Mutations at the interface between a nanobody and a ParE-like toxin domain

The site on this bacterial ParE-like toxin domain-containing protein posed a mixed chemical problem. Aromatic and aliphatic side chains from helices and strands lay among lysines and acidic residues, so a binder had to cover nonpolar surface while accommodating charges of both signs. All structures and binding outcomes described here were computed rather than measured.

Target sequence: MKHLTLPRFWQCYHQLPKEIQALADKNYELLKVDPYHPSLHFKKVGRRKQLQSVRVGDSYRALGVEKSEGIVWFWIGTHGDYDAILAQK

Starting nanobody (VHH) sequence: EVQLVESGGGLVKPGGSLRLSCAASGFTFEYYFMAWFRQAPGKEREFVSKIRPDGIAKYADSVKGRFTISRDNAKNSLYLQMNSLRAEDTAVYYCARLKYPFDNEPDIWGQGTLVTVSS

Structure prediction before any mutation:
């Protein structure tokens, strides 16, 4: 399974604390080799779309959408903002 | 039908400049890190530069300050501006699509374009 990223994902990533950026990098490597690792909580979320979610530490989350090429990660941010996004979807 | 097609190579004197282009087709260009590699005669293919989907770039030490990578996601195009060229920059230059973020491992290569830096 491919894991791809939109430019918007990186714009969100750039706003994160450096330690969270490093953890996101580590979780990408883990997602690539062991996608079912418990720390990732890699799962489908949302009511209407095939959104995918992973944890990035306790307080951060990333969102992707399943496309024909793979999962396209479009956002990363705080758990609070993630909850707000999902409540509206 | 995934394709990468380079252009802009040629013969140039030391200290000169060239601009390479790479046209991409058959895939969603903005999803991928893109890169330039080069291969000098008798040497292994080596990393030159890569660029993130949002435009943030990294360079090999040998080209820092002289080369600038850029991309135009709307035109599915990758570029390499090469300034202050030296004889050791003589190589075939390859456009590449990187397989994963953070890795320098291509999964698609272009055909290459020859750059010769010579008096």

Numbering runs sequentially along each chain and follows no antibody scheme. Each variant was made from, and compared with, the current lead, initially the starting design.

The first variant carried tyrosine in place of Pro53, and its predicted binding was far weaker than that of the current lead. This CDR2 proline had rested against target Pro7 and Trp10, and the variant could not be placed confidently on the target. A large phenol ring probably did not fit a space suited to compact, rigid proline.

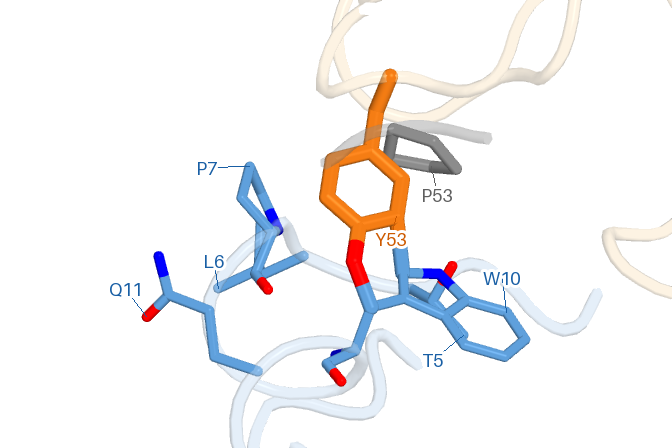
Tyrosine in place of Pro53 near target Pro7 and Trp10, with the old side chain gray, the new one orange and target residues blue. Each close-up shows one of several predicted models, with close polar atoms joined by dashes; the text goes by what most predictions agree on, which may be fewer bonds.

With arginine in place of Tyr32, predicted affinity fell sharply. The CDR1 tyrosine had lain against target Leu4 and hydrogen-bonded to target Lys2 and Glu69. No reliable complex emerged with arginine, which might have paired with the glutamate but lacked the ring and would have brought positive charge toward the lysine.

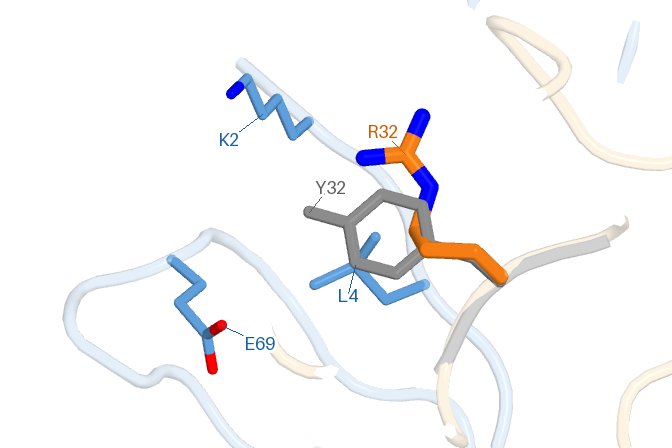
Arginine in place of Tyr32, with target Lys2, Leu4 and Glu69.

For the variant with glutamate in place of Tyr100, predicted affinity rose, and it became the current lead. The CDR3 tyrosine had packed against target Tyr28 and Lys32, whereas glutamate hydrogen-bonded to target Tyr28. Binder Asp103 also no longer sat close to the like charge of target Glu29. The new bond, the eased repulsion or both may have outweighed the lost packing.

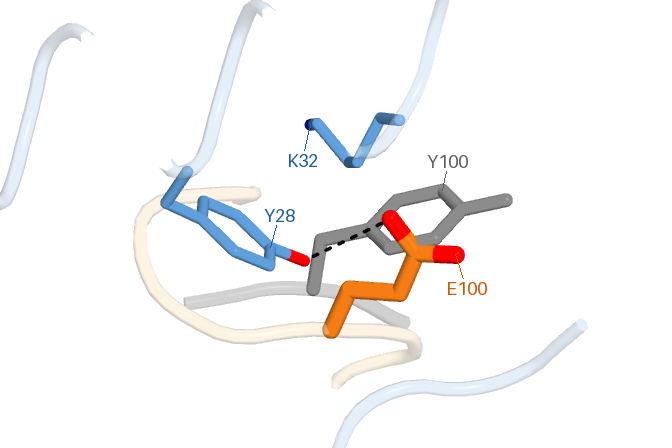
Glutamate in place of Tyr100, with target Tyr28 and Lys32.

Serine in place of Glu30 was predicted to be unfavorable for binding. This CDR1 glutamate had leaned on target Leu6 and Pro7, while serine only grazed target Thr5 and Pro7. The longer side chain probably supplied useful nonpolar contact through its methylene groups.

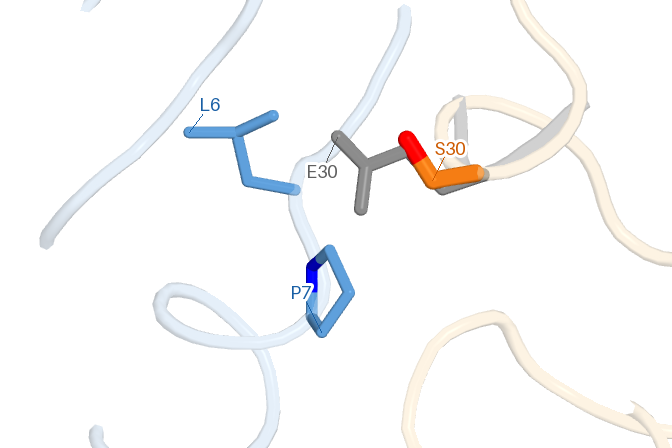
Serine in place of Glu30, with target Leu6 and Pro7.

In the variant with asparagine in place of Phe33 and leucine in place of Phe102, the modeled association was far weaker. Both phenylalanines, in CDR1 and CDR3 respectively, had contacted target Trp10, and the latter also met target Asp25 and Tyr28. No dependable binding geometry remained. Loss of aromatic packing around the tryptophan was a plausible cause, though the two effects could not be separated.

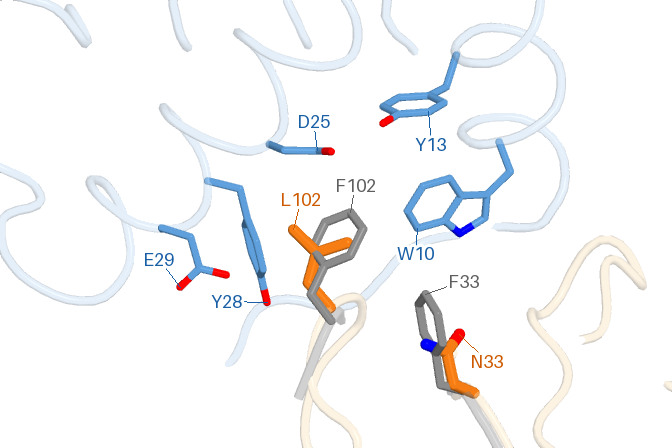
Leucine in place of Phe102 and asparagine in place of Phe33, with target Trp10, Asp25 and Tyr28.

The modeled complex suggested that serine in place of Glu30, together with aspartate in place of Glu100, greatly loosened binding. Ser30 touched target Pro7 but not Leu6. Asp100 exchanged the hydrogen bond to target Tyr28 for packing and a salt bridge with target Lys32, while target Trp10 lost contact with binder Phe102 and gained it with binder Pro101. Because the serine alone had cost less, the shorter acid appeared to add a penalty despite its salt bridge, perhaps by shifting CDR3.

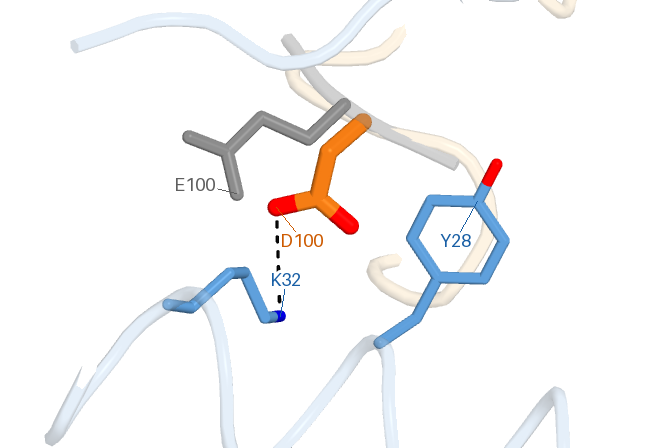
Aspartate in place of Glu100, with target Tyr28 and Lys32.

The next variant combined leucine in place of Phe33 with phenylalanine in place of Arg52, and its computed binding was weaker than the current lead's. Both new residues still met target Trp10, and Phe52 in CDR2 also reached target His14. Binder Asp54 moved from target Pro7 to Gln11, and binder Tyr32 gained a hydrogen bond to target Lys2. However, binder Thr28 and Tyr31 lost their hold on target Glu69, which may have outweighed those gains.

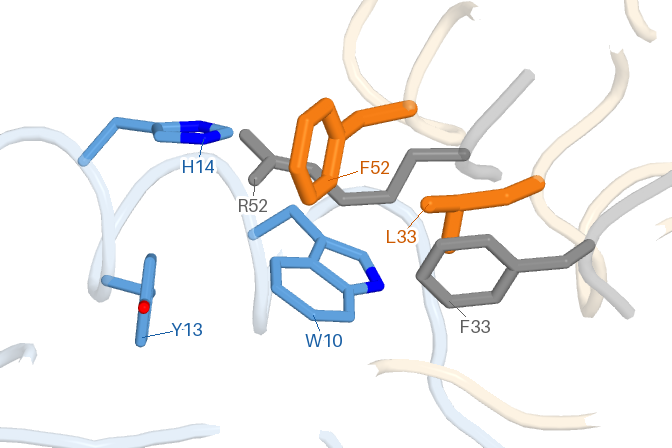
Phenylalanine in place of Arg52 and leucine in place of Phe33, with target Trp10, Tyr13 and His14.

With lysine in place of Thr28 and glutamine in place of Tyr32, expected affinity dropped steeply. Both original CDR1 residues had hydrogen-bonded to target Glu69, and the tyrosine had also covered target Leu4. The variant's position on the target was uncertain. As with arginine at binder position 32, adding positive charge near that glutamate apparently could not replace the existing contacts.

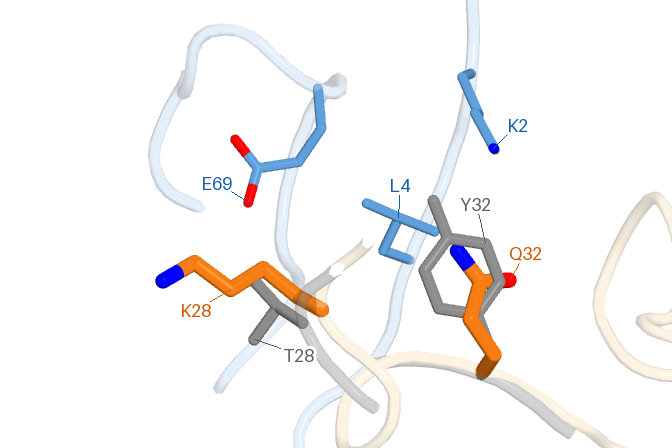
Glutamine in place of Tyr32 and lysine in place of Thr28, with target Lys2, Leu4 and Glu69.

For the variant with glycine in place of Arg52 and valine in place of Phe102, predicted affinity fell far below that of the current lead. Both original side chains had bordered target Trp10, with the phenylalanine extending to target Asp25 and Tyr28. No trustworthy complex was obtained, possibly because the smaller pair left too much of this surface uncovered.

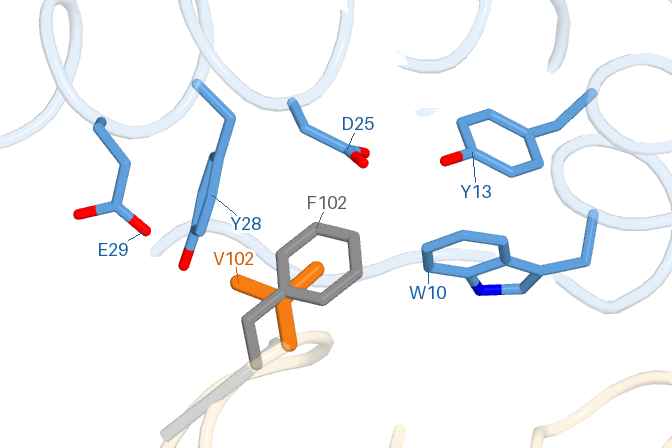
Valine in place of Phe102, with target Trp10, Asp25 and Tyr28.

Tyrosine in place of Arg52, combined with tryptophan in place of Pro53, was predicted to be highly unfavorable for binding. The original pair had packed against target Trp10, the proline also against target Pro7, and the variant found no well-defined placement. This echoed the earlier suggestion of crowding at binder position 53, although neither mutation was isolated here.

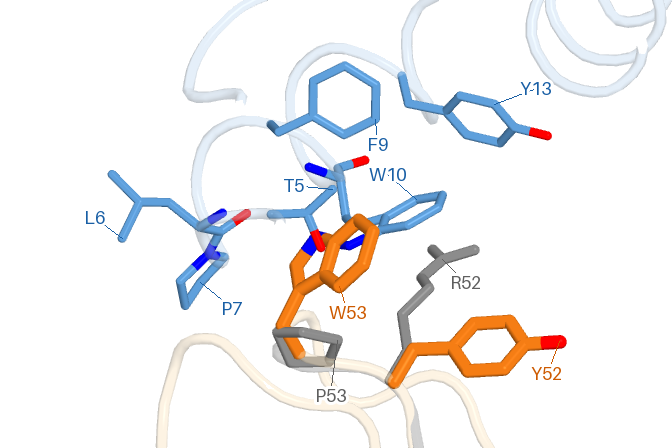
Tryptophan in place of Pro53 and tyrosine in place of Arg52, laid onto the current lead's pose near target Pro7 and Trp10.

In the variant with leucine in place of Phe33 and tyrosine in place of Arg52, predicted binding was about as strong as in the current lead, which was retained. Both residues contacted target Trp10, and Tyr52 added target His14. Binder Asp54 left target Pro7 and hydrogen-bonded to target His14 and the Gln11 backbone. Target Lys2 gained a hydrogen bond with binder Tyr32 but lost its salt bridge with binder Asp107, and binder Thr28 lost its bond to target Glu69. Alongside Leu33, tyrosine thus fared better than phenylalanine had at position 52, perhaps through this different polar network.

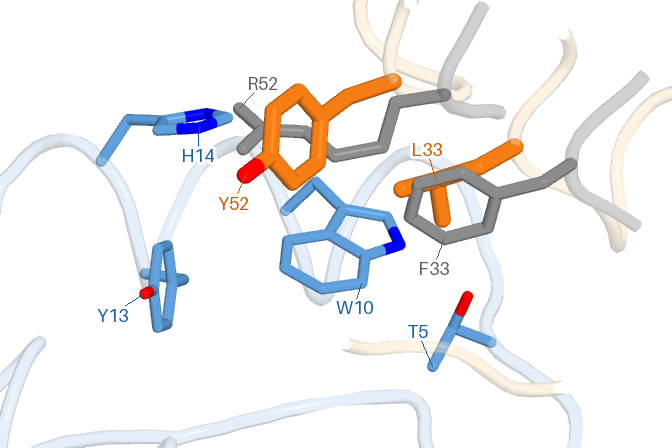
Tyrosine in place of Arg52 and leucine in place of Phe33, with target Trp10, Tyr13 and His14.

The modeled complex suggested that tyrosine in place of Ile56, with serine in place of Pro101, tightened binding, and both mutations were carried forward. Position 56 in CDR2 made no consistent target contact before or after. In CDR3, the proline had simply rested on target Tyr28. Serine formed a backbone-to-backbone hydrogen bond with target His3, packed against target Thr5 while bonding to its side chain and backbone, and bonded through its own backbone to target Tyr28. Binder Glu100 also bonded to the target His3 backbone, and binder Tyr32 gained packing with target Glu69. Proline lacks a backbone NH, so replacing it plausibly let the loop pair with the target strand, though a contribution from Tyr56 could not be excluded.

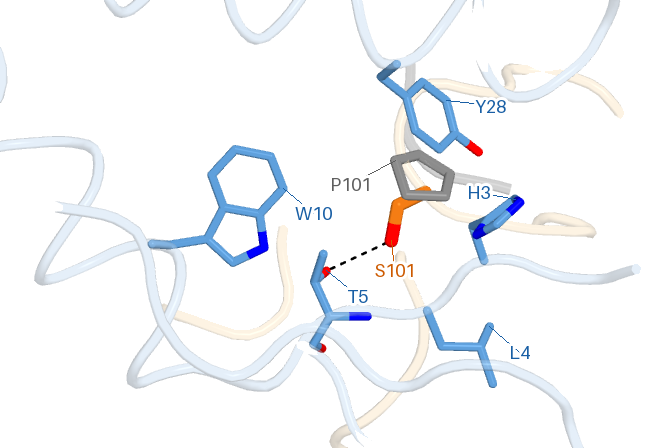
Serine in place of Pro101, with target His3, Thr5 and Tyr28.

Another variant carried phenylalanine in place of Tyr32 and glutamate in place of Asp54, and its predicted binding was weaker than the current lead's. Phe32 stayed on target Leu4 but lost both the hydrogen bond and the packing with target Glu69. Glu54 in CDR2 contacted target Pro7 and Trp10 as aspartate had. The missing hydroxyl was therefore the likelier cause, although it was not tested alone.

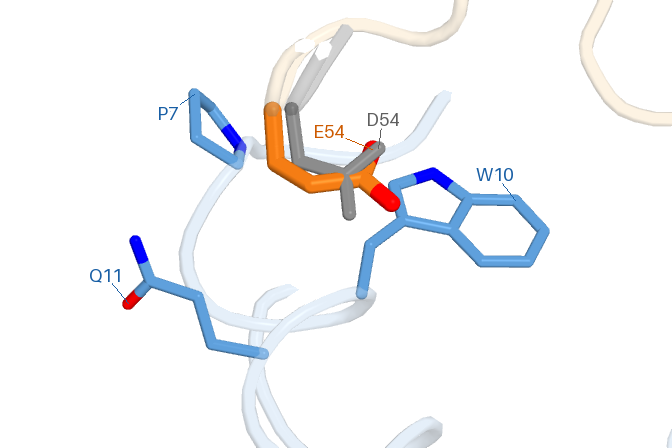
Glutamate in place of Asp54, with target Pro7, Trp10 and Gln11.

With histidine in place of Thr28 and isoleucine in place of Phe102, computed affinity fell. Histidine only brushed target Glu69, to which threonine had hydrogen-bonded. Isoleucine kept target Tyr28 but exchanged target Trp10 for Glu29. Binder Glu30 and Tyr32 lost packing with target Pro7 and Glu69, respectively, and binder Glu100 lost its bond to target His3, suggesting that both CDR1 and CDR3 sat less snugly.

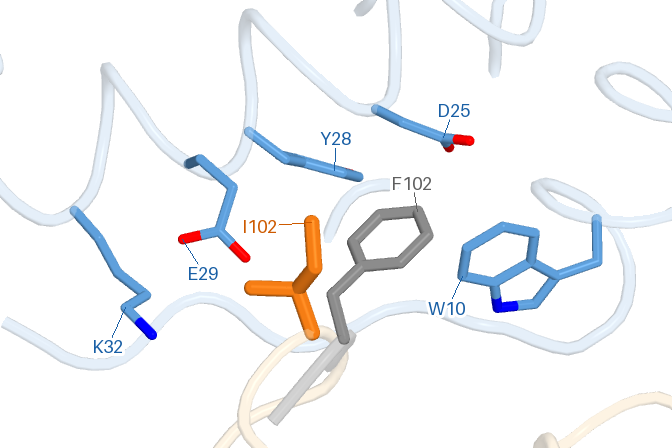
Isoleucine in place of Phe102, with target Trp10, Tyr28 and Glu29.

For the variant with tyrosine in place of Arg52 and proline in place of Ser101, predicted affinity declined. Tyr52 kept target Trp10 and added His14, and binder Asp54 gained bonds to target Gln11 and His14. Proline lay against target Trp10 and Tyr28 but gave up serine's hydrogen bonds. In CDR1, Glu30 parted from target Leu6, and Tyr32 from target Leu4 and Glu69. The added CDR2 contacts seemingly did not compensate for losses along the target strands.

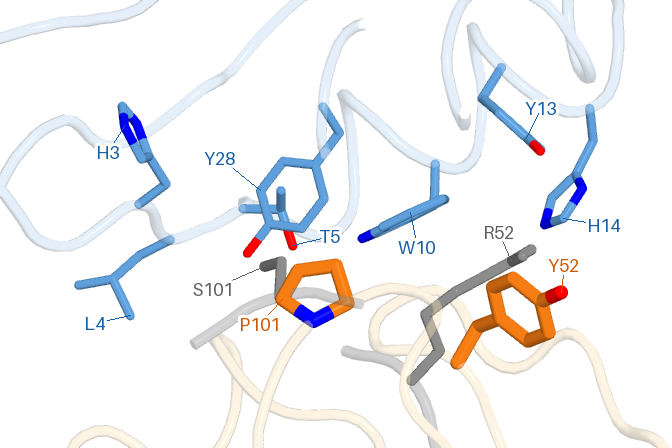
Proline in place of Ser101 and tyrosine in place of Arg52, with target His3, Thr5, Trp10, His14 and Tyr28.

Tyrosine in place of Phe102 was predicted to be roughly neutral for binding and was not adopted. The ring stayed against target Trp10 and Tyr28 and added packing and a hydrogen bond with target Asp25. Binder Glu100 gained contact with target Lys32, while binder Ser101 lost packing with target Thr5. The new bond may only have repaid the cost of removing water from the hydroxyl.

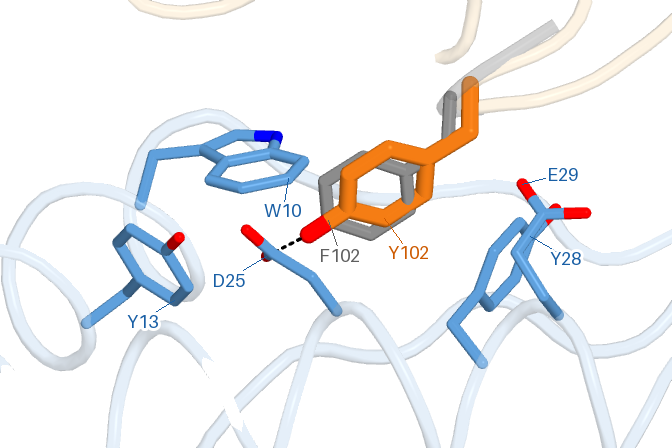
Tyrosine in place of Phe102, with target Trp10, Asp25 and Tyr28.

In the variant with phenylalanine in place of Tyr31 and proline in place of Ser101, the modeled association was weaker. Phe31 in CDR1 preserved the contacts with target Leu4, Leu6, Glu69 and Val72. Proline touched only target Tyr28, and neither it nor binder Glu100 bonded to target His3. Binder Glu30 and Tyr32 also lost packing with target Leu6 and Glu69, respectively. Both returns to proline had thus fared worse with Tyr56 still present, supporting a role for position 101 without isolating it.

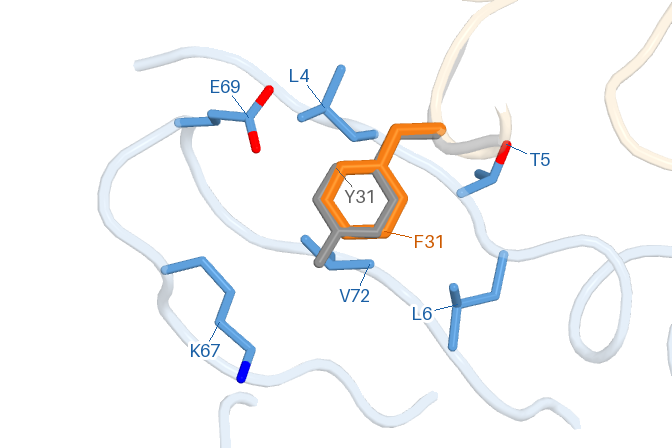
Phenylalanine in place of Tyr31, with target Leu4, Leu6, Glu69 and Val72.

The modeled complex suggested that valine in place of Ser101, with asparagine in place of Asp103, tightened binding, and this variant became the current lead. Valine kept the backbone pairing with target His3 and packed against target His3, Thr5 and Trp10, while serine's other hydrogen bonds disappeared. Asn103 scarcely reached target Lys32, with which aspartate had formed a salt bridge. A nonpolar, beta-branched residue plausibly suited this strand edge, although removing the charge might also have helped.

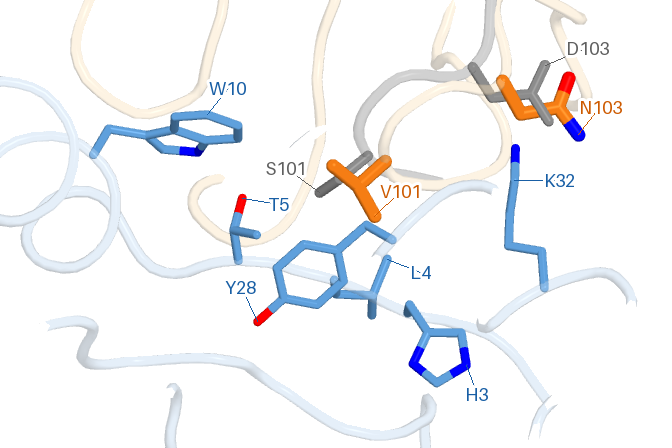
Valine in place of Ser101 and asparagine in place of Asp103, with target His3, Thr5, Trp10 and Lys32.

A variant with leucine in place of Phe33 and isoleucine in place of Glu100 had far weaker predicted binding than the current lead. The phenylalanine had contacted target Trp10, and the glutamate had bonded to the target His3 backbone. No convincing bound arrangement was found. Since Leu33 had been tolerated alongside Tyr52, suspicion fell more on isoleucine, whose side chain cannot hydrogen-bond, but the backgrounds differed.

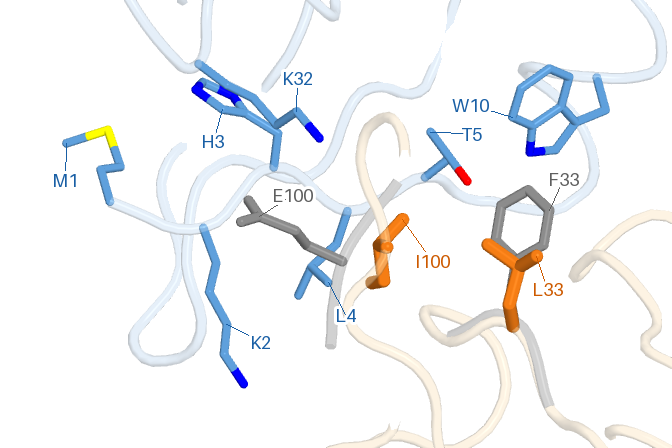
Isoleucine in place of Glu100 and leucine in place of Phe33, laid onto the current lead's pose near target His3, Trp10 and Lys32.

The best design overall carried tyrosine in place of Ile56, glutamate in place of Tyr100, valine in place of Pro101 and asparagine in place of Asp103. Its predicted binding was far stronger than that of the starting nanobody, and its interface was modeled with confidence.

Final sequence: EVQLVESGGGLVKPGGSLRLSCAASGFTFEYYFMAWFRQAPGKEREFVSKIRPDGYAKYADSVKGRFTISRDNAKNSLYLQMNSLRAEDTAVYYCARLKEVFNNEPDIWGQGTLVTVSS

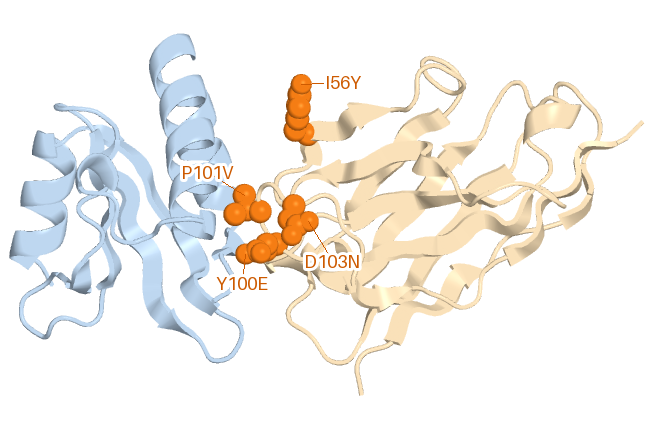
The whole final complex, with the target pale blue, the binder pale orange and side chains that differ from the start as orange spheres.

Taken together, the predictions favored a binder that surrounded target Trp10 and held the neighboring strands. Around the tryptophan, they favored compact proline at binder position 53, a hydrophobic residue at 33, a large side chain at 52, and phenylalanine or tyrosine at 102 to span across to target Tyr28. Beside target His3, they favored glutamate at binder position 100 and a residue capable of backbone pairing at 101, best of all valine accompanied by Asn103. In CDR1, the favored arrangement placed Glu30 against target Leu6 and Pro7, aromatic rings at 31 and 32 over target Leu4, and the hydroxyls of binder Thr28 and Tyr32 on target Glu69.

The predictions disfavored bulky rings at binder position 53, serine at 30 and arginine at 32. On evidence from paired mutations, they also argued against smaller aliphatic residues at 102, aspartate or isoleucine at 100, proline at 101, and removing the hydroxyls at 28 and 32.